# Shaping a Minibinder Interface for a STAS/SEC14 Domain Protein

The target is a STAS/SEC14 domain-containing protein from Bacillaceae.

Target sequence: MWDVKIVDTKNHIIYLKWAGLVKPREVGEANNKLAECIDQLGSRFDMVVDMAELKVWTPETQQEIVKHQQWLIGAGLGKAAVVVNGAIAKMQLKRTAKESSHSNEHHFTSYEDAMAFLQKEAVV

Starting binder, 91 residues: NKEALKARARAIIAKMAKMAADPDPEDPDADERFVAAMLEYLDVMDELEAVKGEEDDEIMEEFLDQFTRAMYGYSYKMRRKRRALRRRLGQ

This is the structural model for those sequences.
Amino acid sequence: MWDVKIVDTKNHIIYLKWAGLVKPREVGEANNKLAECIDQLGSRFDMVVDMAELKVWTPETQQEIVKHQQWLIGAGLGKAAVVVNGAIAKMQLKRTAKESSHSNEHHFTSYEDAMAFLQKEAVV
Amino acid sequence: NKEALKARARAIIAKMAKMAADPDPEDPDADERFVAAMLEYLDVMDELEAVKGEEDDEIMEEFLDQFTRAMYGYSYKMRRKRRALRRRLGQ
Repeated sequence: MWDVKIVDTKNHIIYLKWAGLVKPREVGEANNKLAECIDQLGSRFDMVVDMAELKVWTPETQQEIVKHQQWLIGAGLGKAAVVVNGAIAKMQLKRTAKESSHSNEHHFTSYEDAMAFLQKEAVV
Repeated sequence: NKEALKARARAIIAKMAKMAADPDPEDPDADERFVAAMLEYLDVMDELEAVKGEEDDEIMEEFLDQFTRAMYGYSYKMRRKRRALRRRLGQ
């Protein structure tokens, strides 16, 4: 299951949610919605990635997630603030980020902390 | 108890490995049972993370490797068996 929306137009922040068991096809569906959000914002953007309800990525989905992250970096992704709570999910995420050369990823246990991190310069 | 959590993690992996060795594509509950074992493993790993020290980092990586292999093994073998079943029945 996934959801995508712009949550802060001023700061160029896109929300992405992964929940339950994510199928490879769902990564492609989410990418289509992300492309729409990116077009509305312009070139550079940050993301809050809500994975608090993610159970696990299957091997097939992990391959698509690597491509998805590479695509986002090329599309103008700056900081990624990831809400993740599970030990396995965190470890899978670290491996996926390493495979995609994604290095600007920051982990949080709450949505509020993740958003505060991304909005920090706007709230000085 | 940290050692009890490690022993439980190994037991769940052994169960997942058995499911992956010969999955039944005609069993409607097979995927649900495998997912239940995965979820139990995730819970054990969460508990272990809360009590582990730096000396346990290597075993935590090994546990992820074992989990990944079991999950890949089940997914691959079930996919092959489901494909073969469809060809036998669907022509």

The site spans loops and helices of the target. Leu21, Val56, Pro59, Ala87, Ile88 and Met91 supply nonpolar surface, while Lys55, Glu60, Lys90 and Arg95 supply charge. The binder meets them with its second and third helices. All structures and binding outcomes here are computed, not measured.

## 1. Val35→Tyr

Set against the starting design, the Val35→Tyr candidate is indistinguishable in predicted binding. Val35, in binder helix 2, rests against target Leu21. Tyrosine offers more surface, but the modeled complex is too uncertain to show where the ring goes. The starting design is retained.

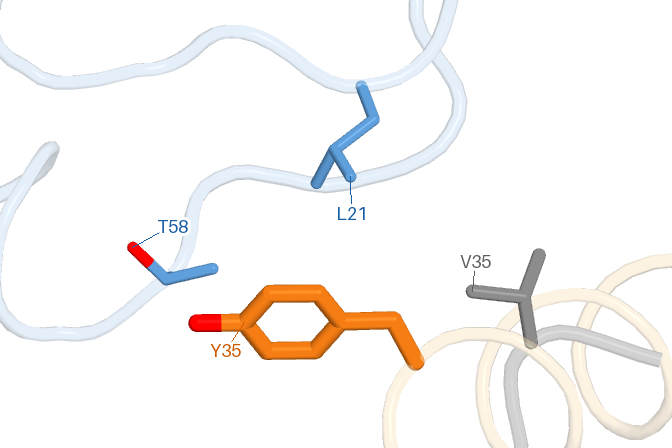
Val35→Tyr, with the old side chain in gray, the new one in orange, and target Leu21 and Thr58 in blue. The close-ups each come from a single predicted structure, whose polar contacts are dashed; only those that persist from model to model count as bonds in the text.

## 2. Asp65→Tyr/Tyr72→Trp

Modeling suggests that Asp65→Tyr/Tyr72→Trp loosens binding relative to the starting design. In helix 3, Asp65 forms a salt bridge with target Arg95, and Tyr72 lies against target Pro59. The substitutions remove a charge and enlarge a ring. Either might be costly, but the candidate cannot be placed reliably on the target, and it is set aside.

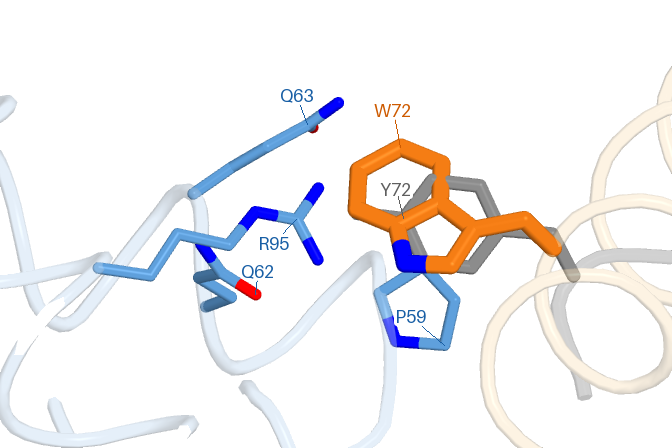
Tyr72→Trp with target Pro59, Gln62, Gln63 and Arg95.

## 3. Leu42→Ser/Arg79→Lys

For Leu42→Ser/Arg79→Lys, the prediction is a large improvement. Leu42, in helix 2, contacts target Lys55 and Ile88, whereas the small, polar serine hydrogen-bonds to the Lys55 backbone. Binder Tyr41 now meets Ile88, perhaps compensating for the leucine. In helix 3, Arg79 has no lasting target contact, and Lys79 only grazes target Glu60. Serine therefore seems the likelier contributor, although neither substitution is tested alone. Both are carried forward.

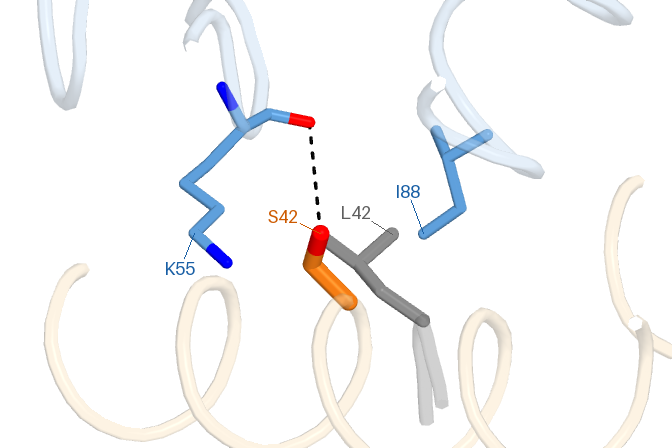
Leu42→Ser with target Lys55 and Ile88.

## 4. Leu64→His/Phe67→Trp

Compared with the best design so far, now candidate 3, Leu64→His/Phe67→Trp has inferior predicted binding. In helix 3, Leu64 touches target Met91 and Arg95, but histidine keeps only Met91. Trp67 retains the phenylalanine's contacts with target Val56 and Ile88 and adds Met91, while binder Glu49 loses its salt bridge to target Lys90. The larger ring's added reach apparently does not offset these losses.

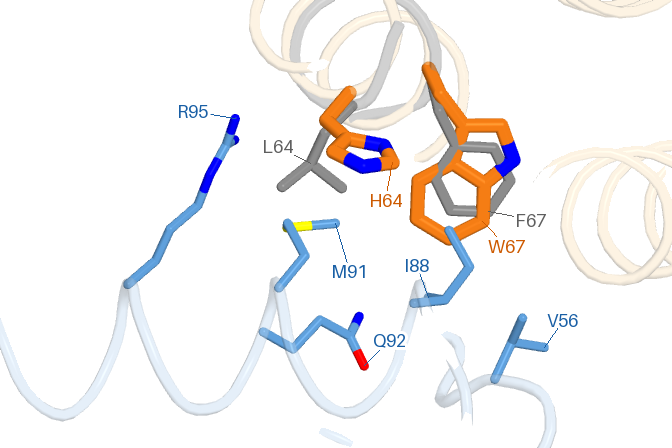
Leu64→His/Phe67→Trp with target Val56, Ile88, Met91, Gln92 and Arg95.

## 5. Asp46→Leu/Leu64→Glu

The modeled complex suggests that Asp46→Leu/Leu64→Glu weakens binding. Asp46, in helix 2, hydrogen-bonds to the backbone of target Ala87, which a leucine side chain cannot do. Glu64 loses target Arg95 and places a charge beside nonpolar Met91. Either change could outweigh the new contacts of binder Phe67 and Tyr72 with target Met91 and Arg95, respectively.

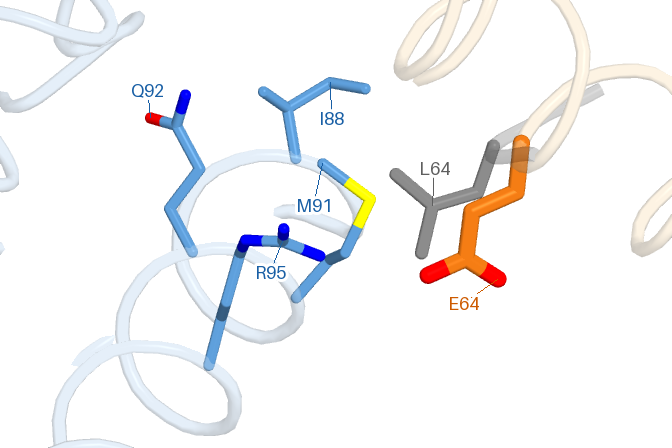
Leu64→Glu with target Ile88, Met91, Gln92 and Arg95.

## 6. Leu64→Val/Lys79→Leu

Leu64→Val/Lys79→Leu is a predicted impairment. Valine remains hydrophobic but is shorter, reaching target Met91 and no longer Arg95. Leu79 gives up the marginal contact with target Glu60. Reach may matter at position 64, although the paired substitution prevents a firm conclusion.

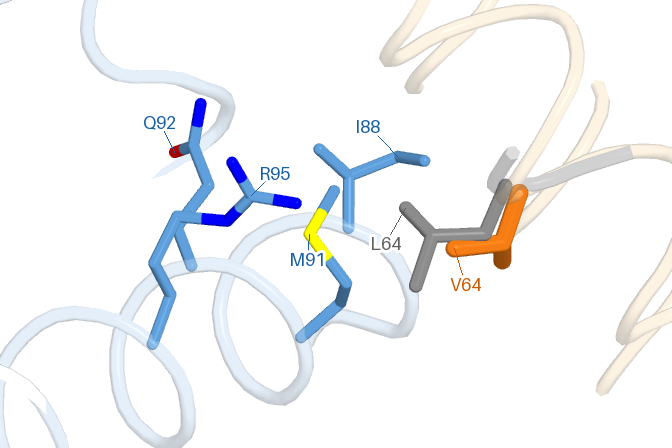
Leu64→Val with target Ile88, Met91, Gln92 and Arg95.

## 7. Leu39→Phe/Lys79→Leu

Against the best design so far, the computed binding of Leu39→Phe/Lys79→Leu is inferior. In helix 2, Leu39 lies along target Lys55, and phenylalanine extends to Leu21 and Val56 as well. Binder Thr68 gains a hydrogen bond to target Arg95. However, Leu79 loses touch with target Glu60, and Glu49 with target Ala87. The contacts do not clearly explain the decline.

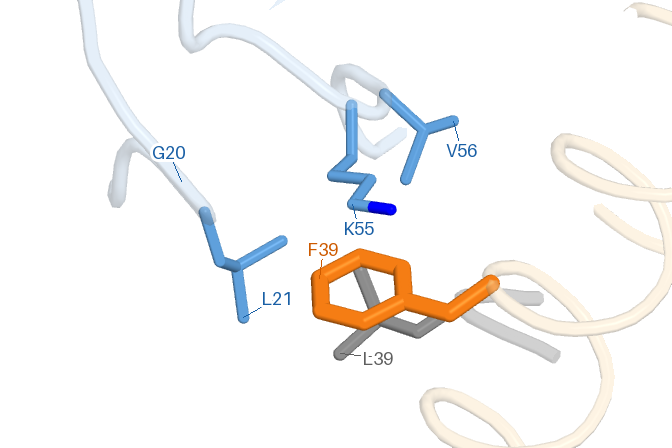
Leu39→Phe with target Gly20, Leu21, Lys55 and Val56.

## 8. Phe67→Gln/Lys79→His

Modeling indicates that Phe67→Gln/Lys79→His greatly loosens binding. Phe67 covers target Val56 and Ile88, whereas Lys79 merely brushes target Glu60. Exchanging a ring for a polar amide at this hydrophobic patch is the more plausible cause, but no dependable arrangement of the complex emerges to support that inference.

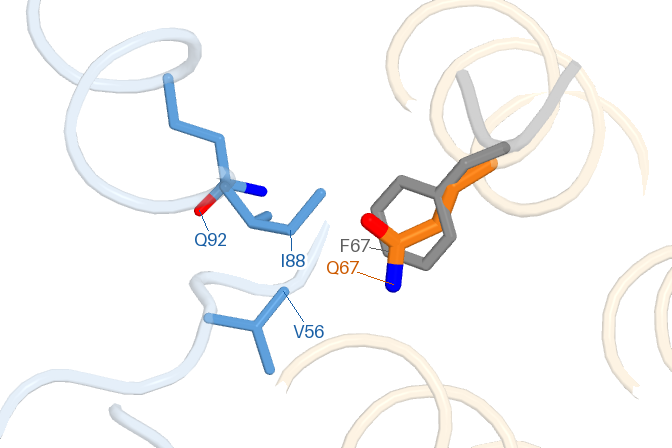
Phe67→Gln with target Val56, Ile88 and Gln92.

## 9. Met60→Leu/Asp65→Tyr

The expected result of Met60→Leu/Asp65→Tyr is essentially no change. Helix 3 loses both the faint contact of Met60 with target Met91 and the salt bridge from Asp65 to target Arg95, and neither replacement engages the target consistently. That salt bridge appears dispensable in this setting. Candidate 3 remains the best design so far.

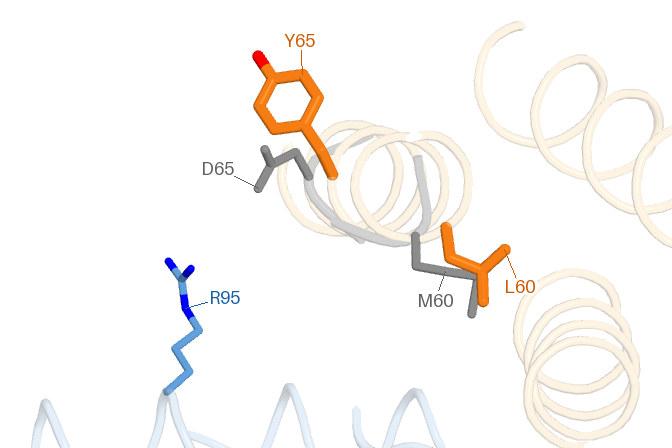
Met60→Leu/Asp65→Tyr with target Arg95.

## 10. Asp43→Arg/Leu64→Gln

Set against candidate 3, Asp43→Arg/Leu64→Gln shows poorer predicted binding. Asp43, in helix 2, forms a salt bridge with target Lys55; arginine reverses the charge and loses the contact. Gln64 keeps target Met91 but not Arg95. Binder Thr68 gains a hydrogen bond to Arg95, while Glu49 loses target Ala87 and Lys90, so several losses may contribute.

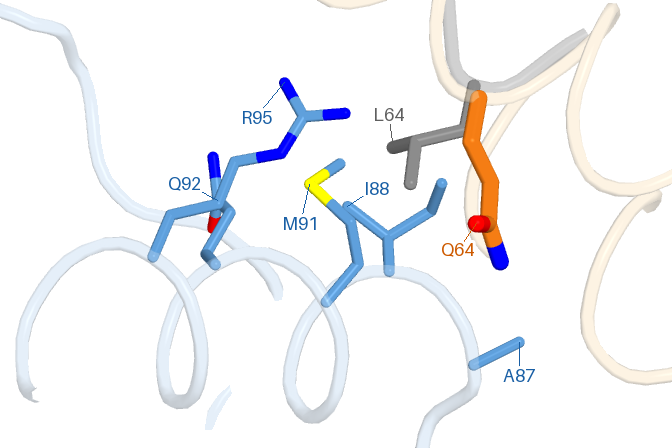
Leu64→Gln with target Ala87, Ile88, Met91, Gln92 and Arg95.

## 11. Asp43→Leu

The modeled complex suggests that Asp43→Leu alone loosens binding. Leucine cannot pair with the charge of target Lys55 and finds no other stable partner. This single substitution isolates the value of Asp43, which most likely lies in its salt bridge.

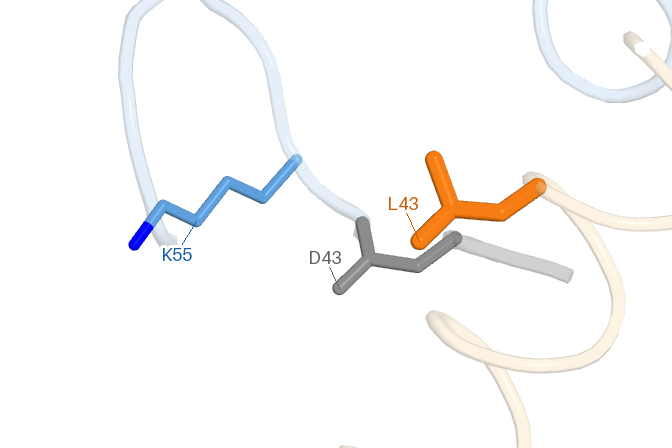
Asp43→Leu with target Lys55.

## 12. Val35→Tyr

Applied to candidate 3, Val35→Tyr is a predicted improvement. Valine reaches only target Leu21, while the longer aromatic side chain also meets Lys23 and Thr58. Binder Leu39 gains contact with Leu21 too. Broader coverage plausibly explains the benefit, though the neutral result in candidate 1 suggests that it depends on Ser42, Lys79 or both. Tyr35 is carried forward.

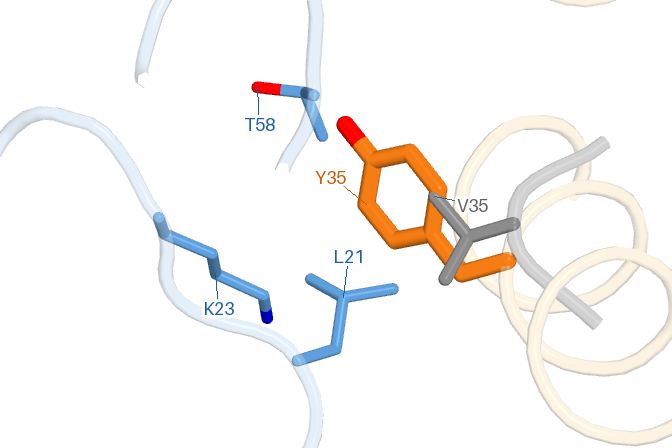
Val35→Tyr with target Leu21, Lys23 and Thr58.

## 13. Leu64→Arg/Phe67→His

Compared with the best design so far, now candidate 12, Leu64→Arg/Phe67→His is far inferior in predicted binding. In candidate 12, Leu64 contacts target Ile88 and Met91, and Phe67 contacts target Val56 and Ile88. Arg64 retains only Met91, and His67 makes no persistent contact. A charged chain and a smaller polar ring seem poorly matched to this nonpolar surface.

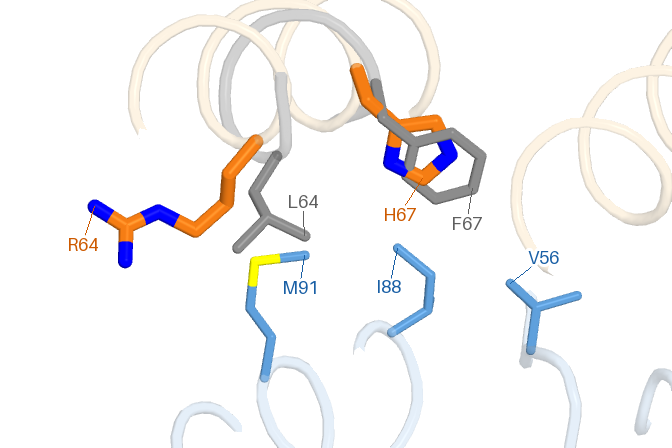
Leu64→Arg/Phe67→His with target Val56, Ile88 and Met91.

## 14. Leu39→Asp/Tyr72→Phe

Modeling suggests that Leu39→Asp/Tyr72→Phe weakens binding. Asp39 gains a salt bridge to target Lys55 but abandons Leu21, while Phe72 preserves the contact with target Pro59. Binder Glu61 adds interactions with target Met91 and Arg95. Losing nonpolar coverage at position 39, or the hydroxyl at 72, may cost more than these additions return.

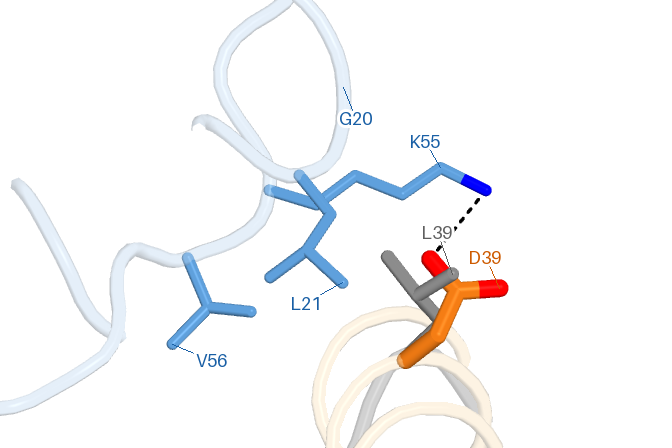
Leu39→Asp with target Gly20, Leu21, Lys55 and Val56.

## 15. Thr68→Trp/Tyr72→Val

For Thr68→Trp/Tyr72→Val, the prediction is an impairment. Thr68, in helix 3, hydrogen-bonds to target Arg95 in the best design so far; tryptophan instead leans on target Pro59 and Gln62. Val72 still touches Pro59, with a smaller side chain. The lost hydrogen bond or the redistributed bulk could be responsible.

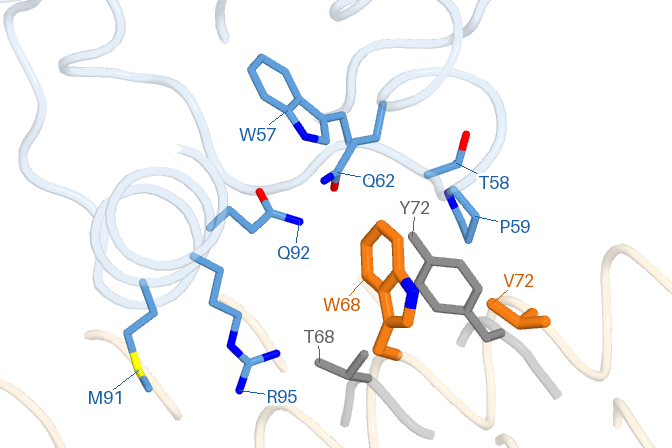
Thr68→Trp/Tyr72→Val with target residues including Pro59, Gln62 and Arg95.

## 16. Met38→Phe/Thr68→Trp

Set against candidate 12, Met38→Phe/Thr68→Trp has far poorer computed binding. Flexible Met38, in helix 2, fits against target Val56, and small Thr68 bonds to target Arg95. Rigid rings at both positions may crowd the interface, but the candidate's placement is too uncertain to tell.

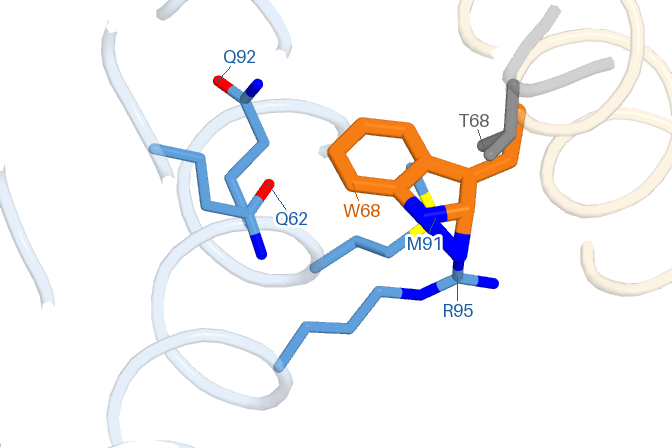
Thr68→Trp with target Gln62, Met91, Gln92 and Arg95.

## 17. Tyr35→His/Phe67→Tyr

The modeled complex suggests that Tyr35→His/Phe67→Tyr tightens binding. His35 keeps target Leu21 and Thr58 but releases Lys23, and Tyr67 keeps target Ile88 but releases Val56. The gains lie elsewhere: binder Glu49 hydrogen-bonds to the backbone of target Ala87, and binder Glu61 touches target Met91 and bonds through its own backbone to Arg95. The binder may sit a little differently, though neither substitution can be credited alone. Both are carried forward.

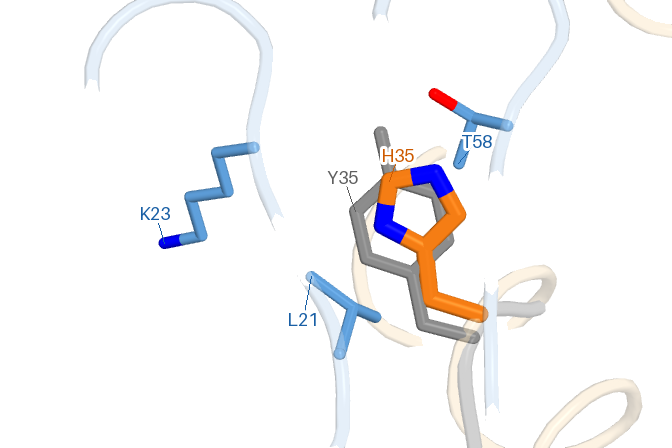
Tyr35→His with target Leu21, Lys23 and Thr58.

## 18. Glu49→Asp

Relative to candidate 17, Glu49→Asp is predicted to make no real difference. The shorter acid in helix 2 keeps the contact with target Ala87 and the salt bridge to Lys90, but loses the hydrogen bond to the Ala87 backbone. That bond therefore seems to contribute little. Glu49 is retained.

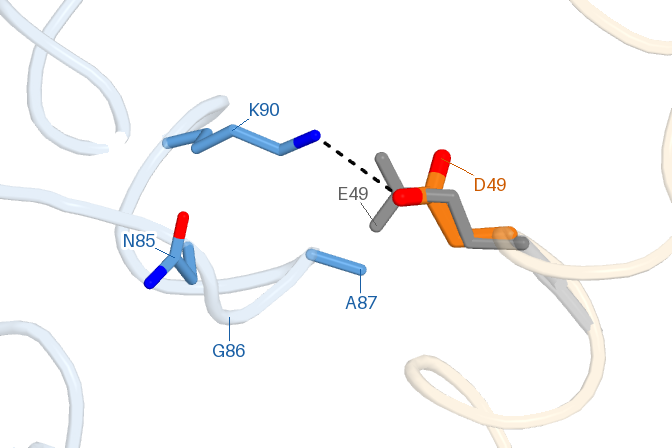
Glu49→Asp with target Asn85, Gly86, Ala87 and Lys90.

## The final design and the target's preferences

Candidate 17 is the best overall, with predicted binding far better than that of the starting design. It carries Val35→His/Leu42→Ser/Phe67→Tyr/Arg79→Lys.

Final sequence: NKEALKARARAIIAKMAKMAADPDPEDPDADERFHAAMLEYSDVMDELEAVKGEEDDEIMEEFLDQYTRAMYGYSYKMKRKRRALRRRLGQ

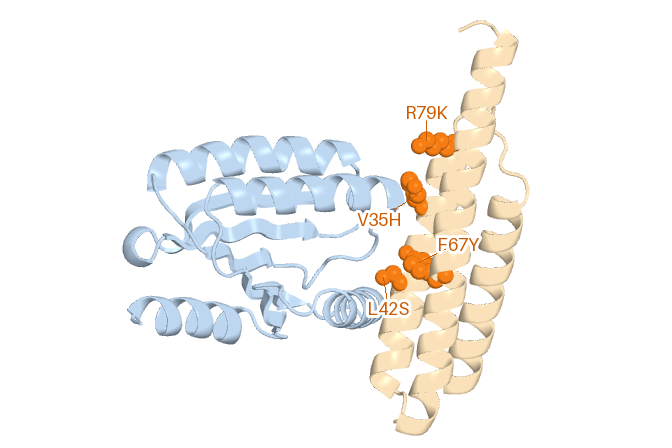
The final complex, with the target in pale blue, the binder in pale orange, and side chains that differ from the start as orange spheres.

Along binder helix 2, the predictions favor a ring at position 35 over target Leu21 and Thr58, and an acid at 43 to pair with target Lys55. Single substitutions support both choices, although the ring's benefit depends on context. Paired substitutions point less directly to serine at 42 for the Lys55 backbone, nonaromatic hydrophobic chains at 38 and 39, and aspartate at 46 for the backbone of target Ala87. Either acid serves at 49, opposite target Lys90.

Along helix 3, they favor leucine at 64 against target Met91, tyrosine or phenylalanine at 67 against target Ile88, a small polar residue such as threonine at 68, and tyrosine at 72 over target Pro59. The salt bridge from position 65 appears optional. The changes to avoid, mostly judged in pairs, are removing the acid at 43, shortening or polarizing the side chain at 64, placing glutamine or histidine at 67, and adding bulky rings at 38, 39 or 68.